# Mutations in a nanobody designed against the molybdopterin synthase sulfur carrier subunit

The target is the molybdopterin synthase sulfur carrier subunit from Gammaproteobacteria.

Target sequence: MTVKIVFFANLREALGVDSVDLQVSGSSSVSTLISQLAKRYSSEWLELLTAENIRIAVNHEMINEDAVVVDGDEVAFFPPVTGG

Starting nanobody, numbered sequentially along the chain: QVQLQESGGGLVQAGGSLRLSCAASGNFRGLILMGWYRQAPGKERELVAGILLDGDLLYADSVKGRFTISRDNAKNTVYLQMNSLKPEDTAVYYCAVRVLPGYDPSSRSVYWGQGTQVTVSS

The predicted pose of the binder on its target:
Amino acid sequence: MTVKIVFFANLREALGVDSVDLQVSGSSSVSTLISQLAKRYSSEWLELLTAENIRIAVNHEMINEDAVVVDGDEVAFFPPVTGG
Amino acid sequence: QVQLQESGGGLVQAGGSLRLSCAASGNFRGLILMGWYRQAPGKERELVAGILLDGDLLYADSVKGRFTISRDNAKNTVYLQMNSLKPEDTAVYYCAVRVLPGYDPSSRSVYWGQGTQVTVSS
């Protein structure tokens, strides 16, 4: 299973990439994907992607609870809105 | 909401051992990591050890082979066994829980305990 992980705004600069493809076994959840990213890359990724007010979308739909992801899904991370 | 209660810190001689515990209570969504951070005076808070959602463990390089993190799922409690302690391990140790970020303004994506002092004398 391959999921495309996309980063927006200053997350791209903080992480040094716009997107990554993540391969995982079987069906998964967004929380599992974050755990896998932390293990594959670093604990800095964990901290950036779970910082306060990070927003997450699956296939362009914002989630407020954990969500199941399947092969070919896109998971996007948005940084906190500044100036608010 | 999540509450964290730490215990087990104290003063110990170099080469000694301590065991920290952290009991978590409350509702949280999308658990990602449960573990320990530490902050020495004048330094930034750093991850010491964590248990990821799938059970995989993370350790800081400075503690590998000396510290062991474990979890009792029935009690929702994590433990940090700290062996072969060095003066450089002196810090306030914080239990932490990282969860899936969400829209709920009353919820957080990171929860912290109050901290417990560990002091290692030479």
């Amino acid at each position: 299973m391959t999921v495309k992980i996309v980063f927006f705004a200053n997350l791209r600069e903080a992480l040094g990439v716009d997107s990554v493809d993540l391969q995982v076994s079987g069906s998964s959840s967004v929380s599992t994907l974050i755990s896998q990213l932390a293990k594959r890359y670093s604990s800095e990724w964990l901290e950036l992607l779970t910082a306060e007010n990070i927003r997450i979308a699956v296939n362009h739909e914002m989630i407020n609870e954990d969500a199941v992801v399947v092969d070919g899904d896109e998971v996007a991370f948005f940084p906190p809105v500044t100036g608010g | 909401q999540v509450q964290l209660q730490e215990s087990g810190g104290g003063l110990v001689q170099a080469g000694g051992s301590l065991r920290l515990s952290c009991a978590a209570s409350g509702n949280f969504r999308g658990l990602i990591l449960m573990g320990w951070y530490r902050q020495a005076p004048g330094k930034e808070r750093e991850l010491v050890a964590g248990i990821l959602l799938d059970g995989d463990l993370l350790y800081a390089d400075s503690v590998k082979g000396r510290f062991t993190i474990s979890r009792d799922n029935a009690k929702n409690t994590v433990y940090l066994q700290m062996n072969s302690l060095k003066p450089e391990d002196t810090a306030v140790y914080y239990c932490a829980v990282r969860v899936l970020p969400g829209y709920d303004p009353s919820s957080r994506s990171v929860y912290w305990g109050q901290g417990t002092q560990v002091t290692v004398s030479s």

All structures and effects on binding described here are computed predictions, not laboratory measurements.

## 1. Gly102Ser

Gly102, in the nanobody's CDR3 loop, only grazes target Ile54 and Asn64. Serine is predicted to be helpful, and the mutant replaces the starting design as the baseline. Ser102 forms a hydrogen bond to Asn64, so the gain probably comes from giving that polar residue a small polar partner.

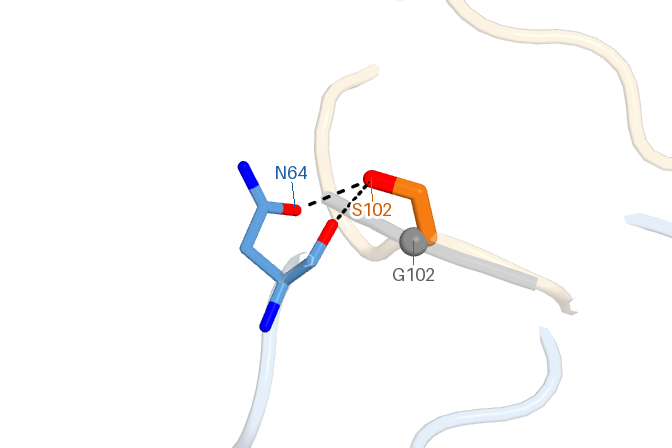
Gly102Ser beside target Asn64, with the old residue in gray, the new side chain in orange and the target in blue. Throughout, dashed lines are the polar contacts of just the one model drawn; only those that persist from model to model count as bonds in the text.

## 2. Ile32Val

Ile32 in CDR1 rests against target Ser31, Ile34 and Ser35. Shortening it to valine is predicted to be harmless but no better, so the baseline stays. Valine keeps those contacts, adds target Leu46 and Thr50, and makes a backbone hydrogen bond to Ser35. Either branched hydrophobic residue seems to suit this helical surface.

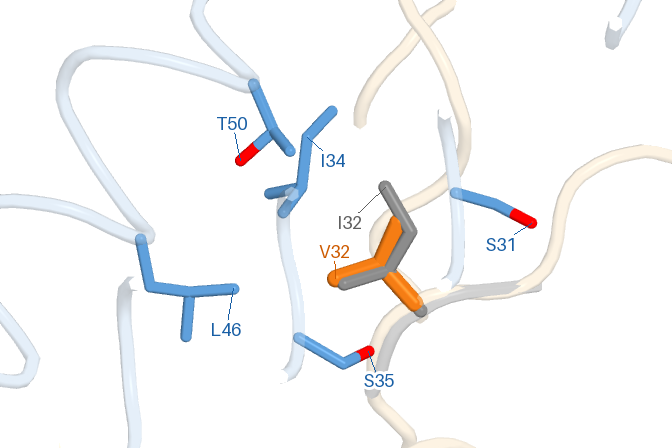
Ile32Val with target Ser31, Ile34, Ser35, Leu46 and Thr50.

## 3. Ser109Pro

The side chain of CDR3 Ser109 hydrogen-bonds to the target backbone at Thr50, Ala51 and Glu52, while its own backbone bonds to Glu52. Proline is predicted to be very harmful and is rejected. It lies against Ala51 and Glu52 without these bonds, and binder Val110 loses its backbone bond to Glu52. Proline has no hydroxyl or backbone NH and restricts the chain, which likely dismantles the network. New contacts from binder Ile32 and Tyr103 do not compensate.

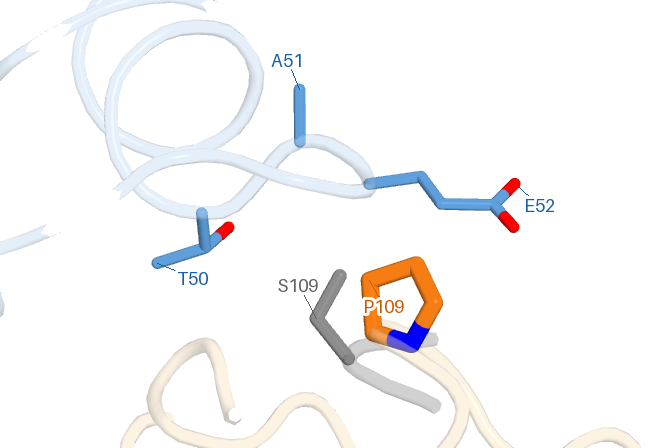
Ser109Pro with target Thr50, Ala51 and Glu52.

## 4. Leu52Phe

Leu52 in CDR2 sits against target Ser35 and Lys39. Phenylalanine is predicted to be neutral and is not kept. The ring also reaches target Ala38, but binder Leu53 loses contact with target Ser31 and Thr32, so gain and loss may cancel.

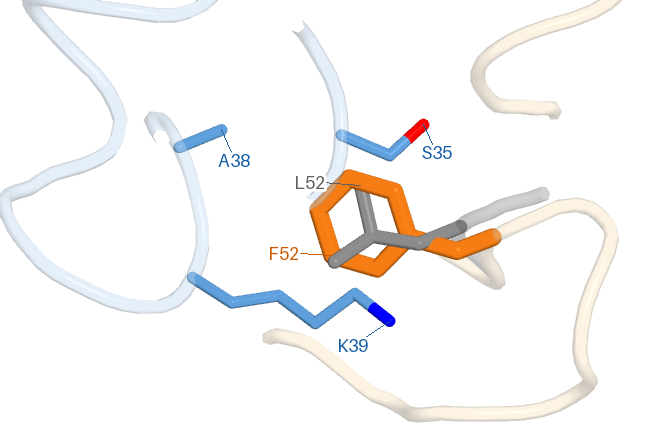
Leu52Phe with target Ser35, Ala38 and Lys39.

## 5. Leu53Phe

Leu53 in CDR2 contacts target Ser31 and Thr32. The mutation is predicted to be harmless, leaving the baseline unchanged. Phenylalanine retains only Ser31, while binder Ile32 picks up target Thr50. These small polar residues apparently offer a larger ring little extra to cover.

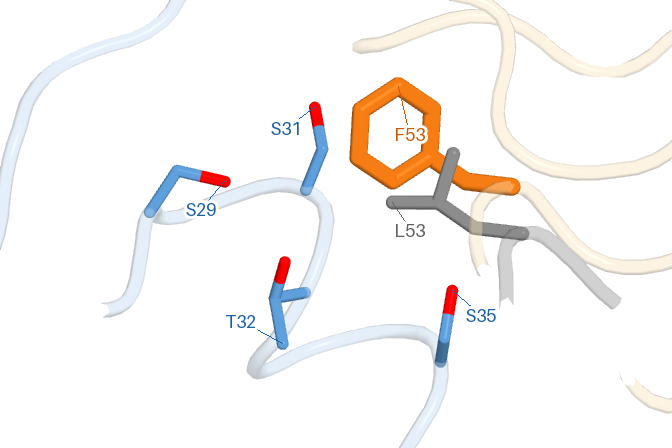
Leu53Phe with target Ser29, Ser31, Thr32 and Ser35.

## 6. Leu58Ala

Leu58 in CDR2 makes only glancing contact with target Ala38. Truncation to alanine is predicted to be harmful, and leucine stays. Ala58 has no persistent target contact. So small a contact change hardly explains the result, though leucine may support neighboring binder residues.

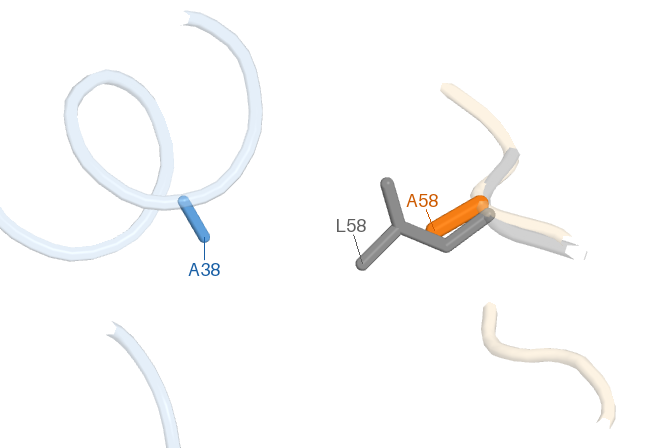
Leu58Ala with target Ala38.

## 7. Leu53Tyr

CDR2 Leu53, which lies against target Ser31 and Thr32, now becomes tyrosine. The predicted effect is neutral, and the mutation is set aside. Like phenylalanine, tyrosine keeps Ser31 and loses Thr32 as binder Ile32 gains target Thr50. Its hydroxyl finds no hydrogen bond on the target and seems to add nothing.

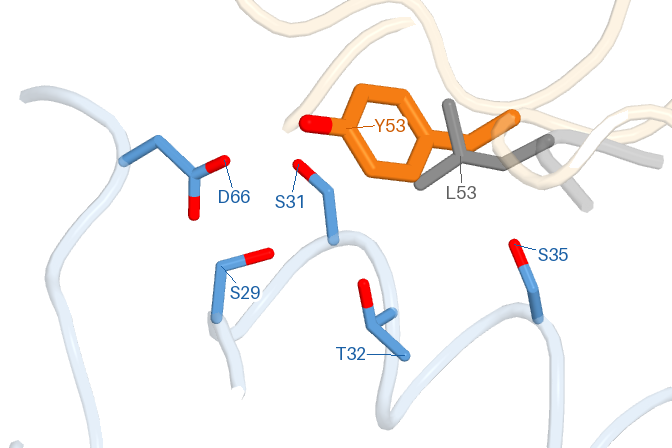
Leu53Tyr with target Ser29, Ser31, Thr32, Ser35 and Asp66.

## 8. Asp104Leu

Asp104 in CDR3 brushes target Asn64. Leucine is predicted to be harmless, without displacing the baseline. Both Leu104 and binder Ser102 now pack against Asn64. The negative charge thus appears dispensable, at least when packing takes its place.

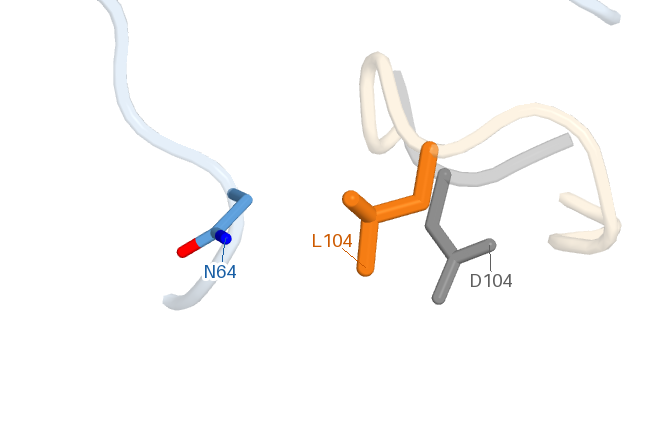
Asp104Leu with target Asn64.

## 9. Leu31Tyr

Binder Leu31, in CDR1, scarcely reaches target Ser31. Tyrosine is predicted to make no real difference and is not retained. It has no lasting contact with the target, suggesting that this position is peripheral.

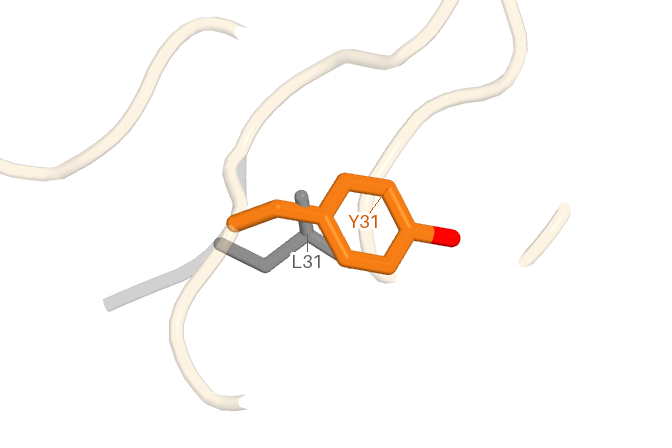
Leu31Tyr, with no target residue near enough to be drawn.

## 10. Asp104Ser

CDR3 Asp104, in marginal contact with target Asn64, is replaced by serine. This mutation is predicted to be harmful and is discarded. Serine makes no stable target contact, and the backbone bond from binder Val110 to target Glu52 disappears. Since leucine is tolerated, lost charge alone is an unlikely cause; the smaller serine may let the loop shift.

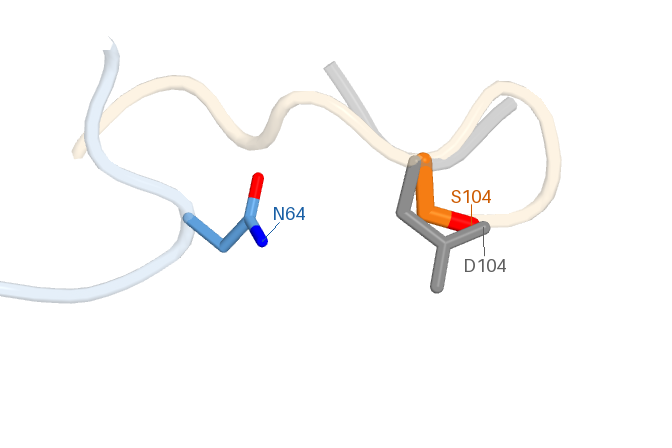
Asp104Ser with target Asn64.

## 11. Ser109Asn

Ser109 in CDR3 bonds to the backbone of target Thr50, Ala51 and Glu52. Asparagine is predicted to be harmless, though the baseline keeps serine. Asn109 hydrogen-bonds to the Ala51 backbone, packs against Ala51 and Glu52, and preserves its own backbone bond to Glu52. Unlike proline, it also spares the bond from binder Val110, which may explain the tolerance.

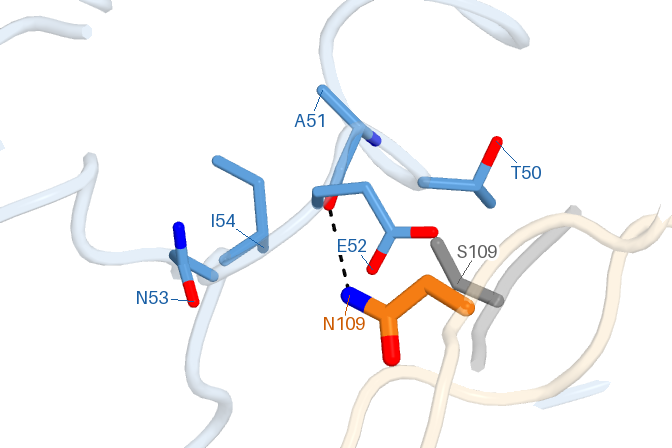
Ser109Asn with target Thr50, Ala51, Glu52, Asn53 and Ile54.

## 12. Asp54Ile

Asp54 in CDR2 forms a hydrogen bond with target Gln36 and a salt bridge with target Lys39. The switch to isoleucine is predicted to be neutral and is not carried forward. Ile54 packs against target Ser35 and Gln36, and both it and binder Leu53 make backbone bonds to Ser35. These contacts plausibly offset the lost ones.

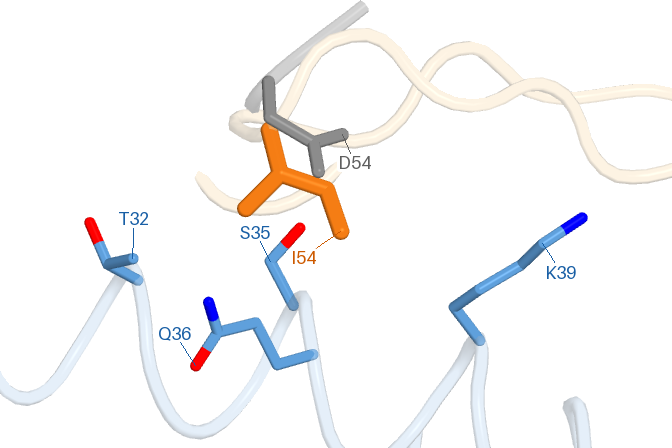
Asp54Ile with target Thr32, Ser35, Gln36 and Lys39.

## 13. Asp56Gly

Asp56 in CDR2 lies along target Lys39 and forms a salt bridge with it. Removing the side chain is predicted to be harmless, and the baseline stands. Glycine hardly contacts the lysine. The bridge may contribute little, as is common for exposed ion pairs, or binder Asp54 may suffice as a partner.

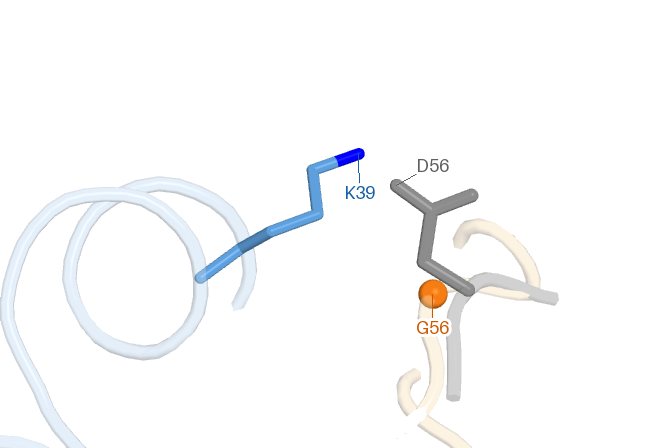
Asp56Gly with target Lys39.

## 14. Val99Asn

Val99 in CDR3 touches target Thr50 only lightly. Asparagine is predicted to be neutral, so valine remains. Contact with Thr50 stays faint, and binder Ser109 gains a hydrogen bond to target Glu52. The side chain at position 99 seems to matter little to the interface.

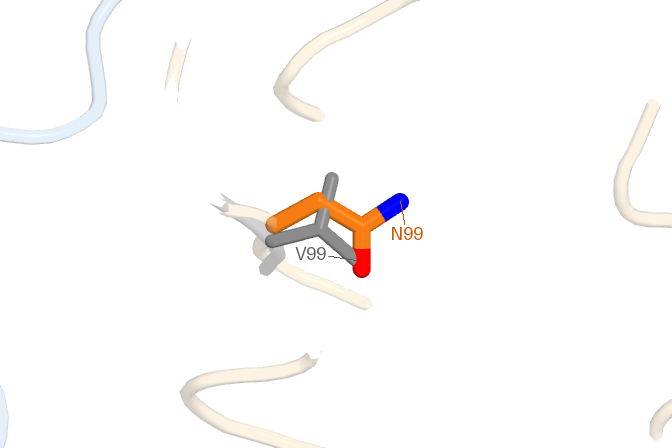
Val99Asn, with no target residue close enough to be shown.

## 15. Ser109Thr

CDR3 Ser109, bonded to the target backbone from Thr50 to Glu52, gains a methyl group as threonine. The change is predicted to be harmful and is dropped. Threonine packs against and bonds to Thr50 and Glu52, but its side chain no longer bonds to the Ala51 or Glu52 backbone. As with proline, binder Val110 loses its bond to Glu52, suggesting that branching near the backbone distorts this close pairing. A new salt bridge between binder Arg98 and target Glu47 does not make up for it.

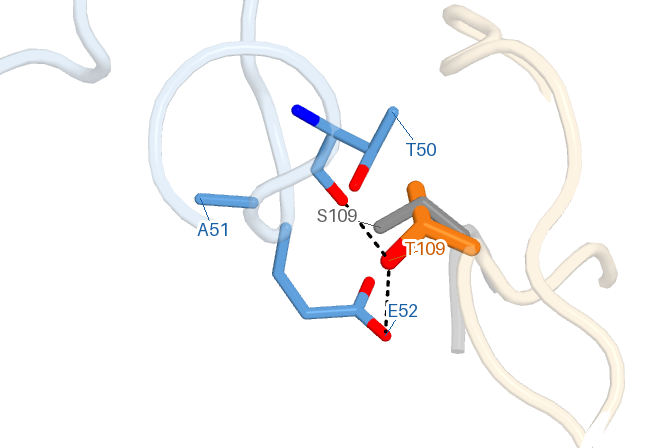
Ser109Thr with target Thr50, Ala51 and Glu52.

## 16. Gly30Ala

Gly30 in CDR1 skims target Ser31 and Asp66. Alanine is predicted to be helpful and joins Gly102Ser in the baseline. Ala30 packs against Asp66. Its methyl group probably fills a small gap and may also make the loop less flexible.

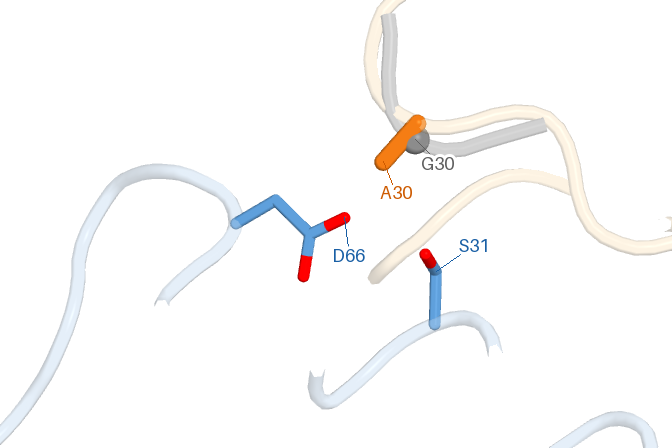
Gly30Ala with target Ser31 and Asp66.

## 17. Leu100Val

Leu100 in CDR3 nestles among target Val30, Ile56, Glu65 and Asp66. Against the new baseline, valine is predicted to be harmless, but it brings no gain and is not adopted. It keeps Val30 and trades the other contacts for target Ser31. This partly hydrophobic patch apparently accepts either aliphatic shape.

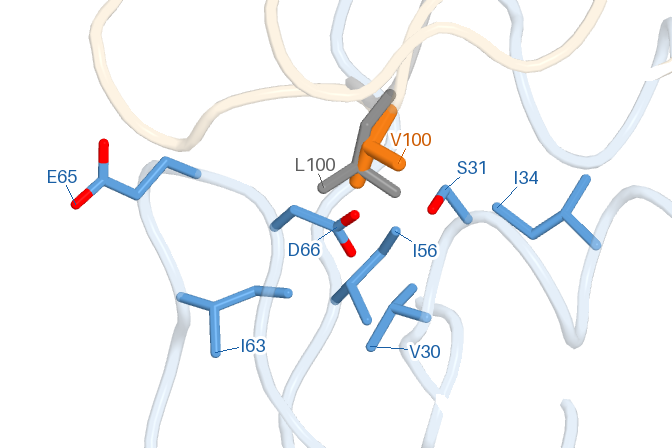
Leu100Val with target Val30, Ser31, Ile34, Ile56, Ile63, Glu65 and Asp66.

## 18. Ser109Asn

In the baseline carrying Ala30, CDR3 Ser109 still bonds to the backbone of target Thr50, Ala51 and Glu52. Asparagine is again predicted to be neutral and is not kept. It makes the same contacts as in trial 11, although binder Ile32 slips off target Ser35. The preserved backbone bonds to Glu52 remain a likely reason for the tolerance.

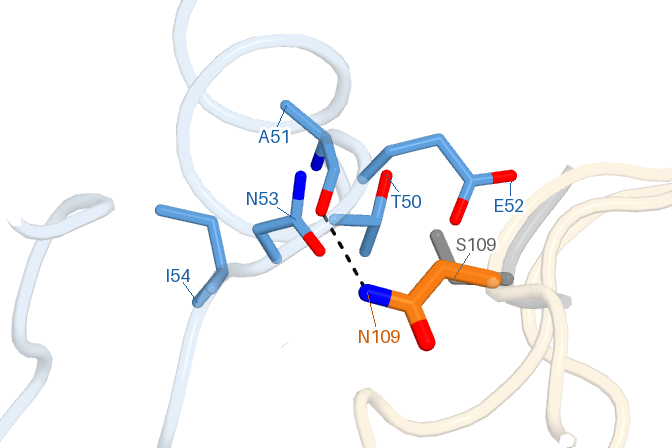
Ser109Asn beside target residues Thr50 through Ile54.

## 19. Leu33Phe

Leu33 in CDR1 leans on target Leu46. Phenylalanine is predicted to be helpful and enters the baseline. It keeps the Leu46 contact, while binder Leu52 now also reaches target Ala38 and Leu46. The larger ring likely completes a hydrophobic cluster against the target's helices.

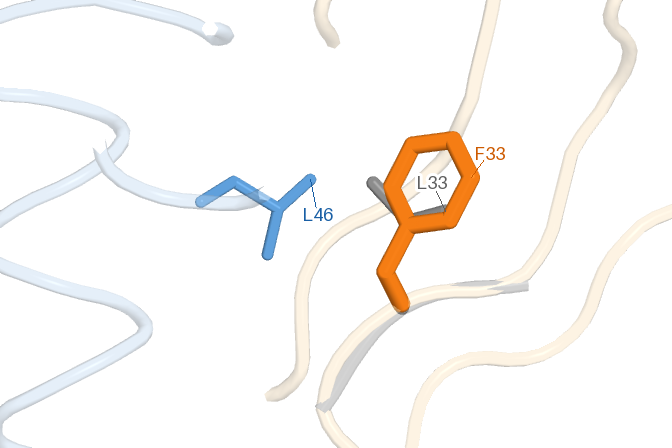
Leu33Phe with target Leu46.

## Final design

The best design is Gly30Ala/Leu33Phe/Gly102Ser. It is predicted to be far better than the starting nanobody, and its interface is modelled with confidence.

Final sequence: QVQLQESGGGLVQAGGSLRLSCAASGNFRALIFMGWYRQAPGKERELVAGILLDGDLLYADSVKGRFTISRDNAKNTVYLQMNSLKPEDTAVYYCAVRVLPSYDPSSRSVYWGQGTQVTVSS

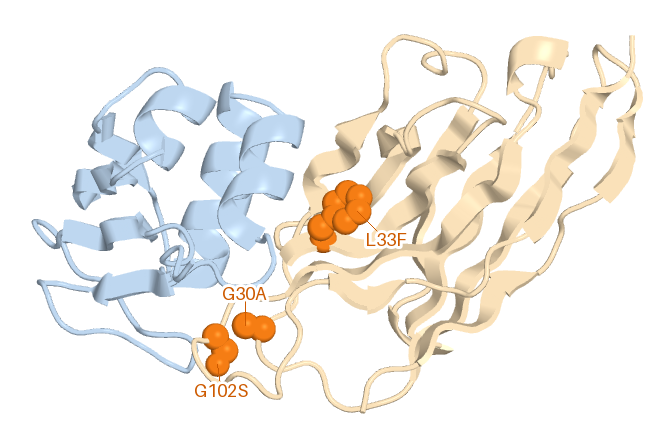
The final complex, with the target in pale blue, the binder in pale orange and the Gly30Ala/Leu33Phe/Gly102Ser side chains as orange spheres.

## What the target wants from a binder

On the target's helices, the predictions favor hydrophobic packing: phenylalanine at binder position 33 against Leu46, supported by Ile32, Leu52 and Leu53. Aromatic residues at 52 or 53 add nothing. Binder Tyr37 and Arg98 hydrogen-bond to target Glu47 and Thr50, respectively, although neither is varied here.

Along the target's loops and strand, the predictions favor small additions where the binder starts with glycine: alanine at 30 against Asp66, and serine at 102 bonding to Asn64. Nearby packing comes from leucine or valine at binder position 100 and from the untested Pro101 and Tyr103. In the final design, binder Asp104 also bonds to target Asn64 through its backbone, and binder Arg108 forms a salt bridge with target Glu52. Either binder Asp54 or Asp56 can give up its bridge to target Lys39, but losing both is untested.

The most sensitive feature appears to be the hydrogen bonding of binder Ser109 and Val110 to the target stretch from Thr50 to Glu52. The predictions favor serine or asparagine at 109 and disfavor threonine and especially proline. They also argue against shrinking binder Asp104 to serine or Leu58 to alanine, even though these side chains make little direct contact with the target.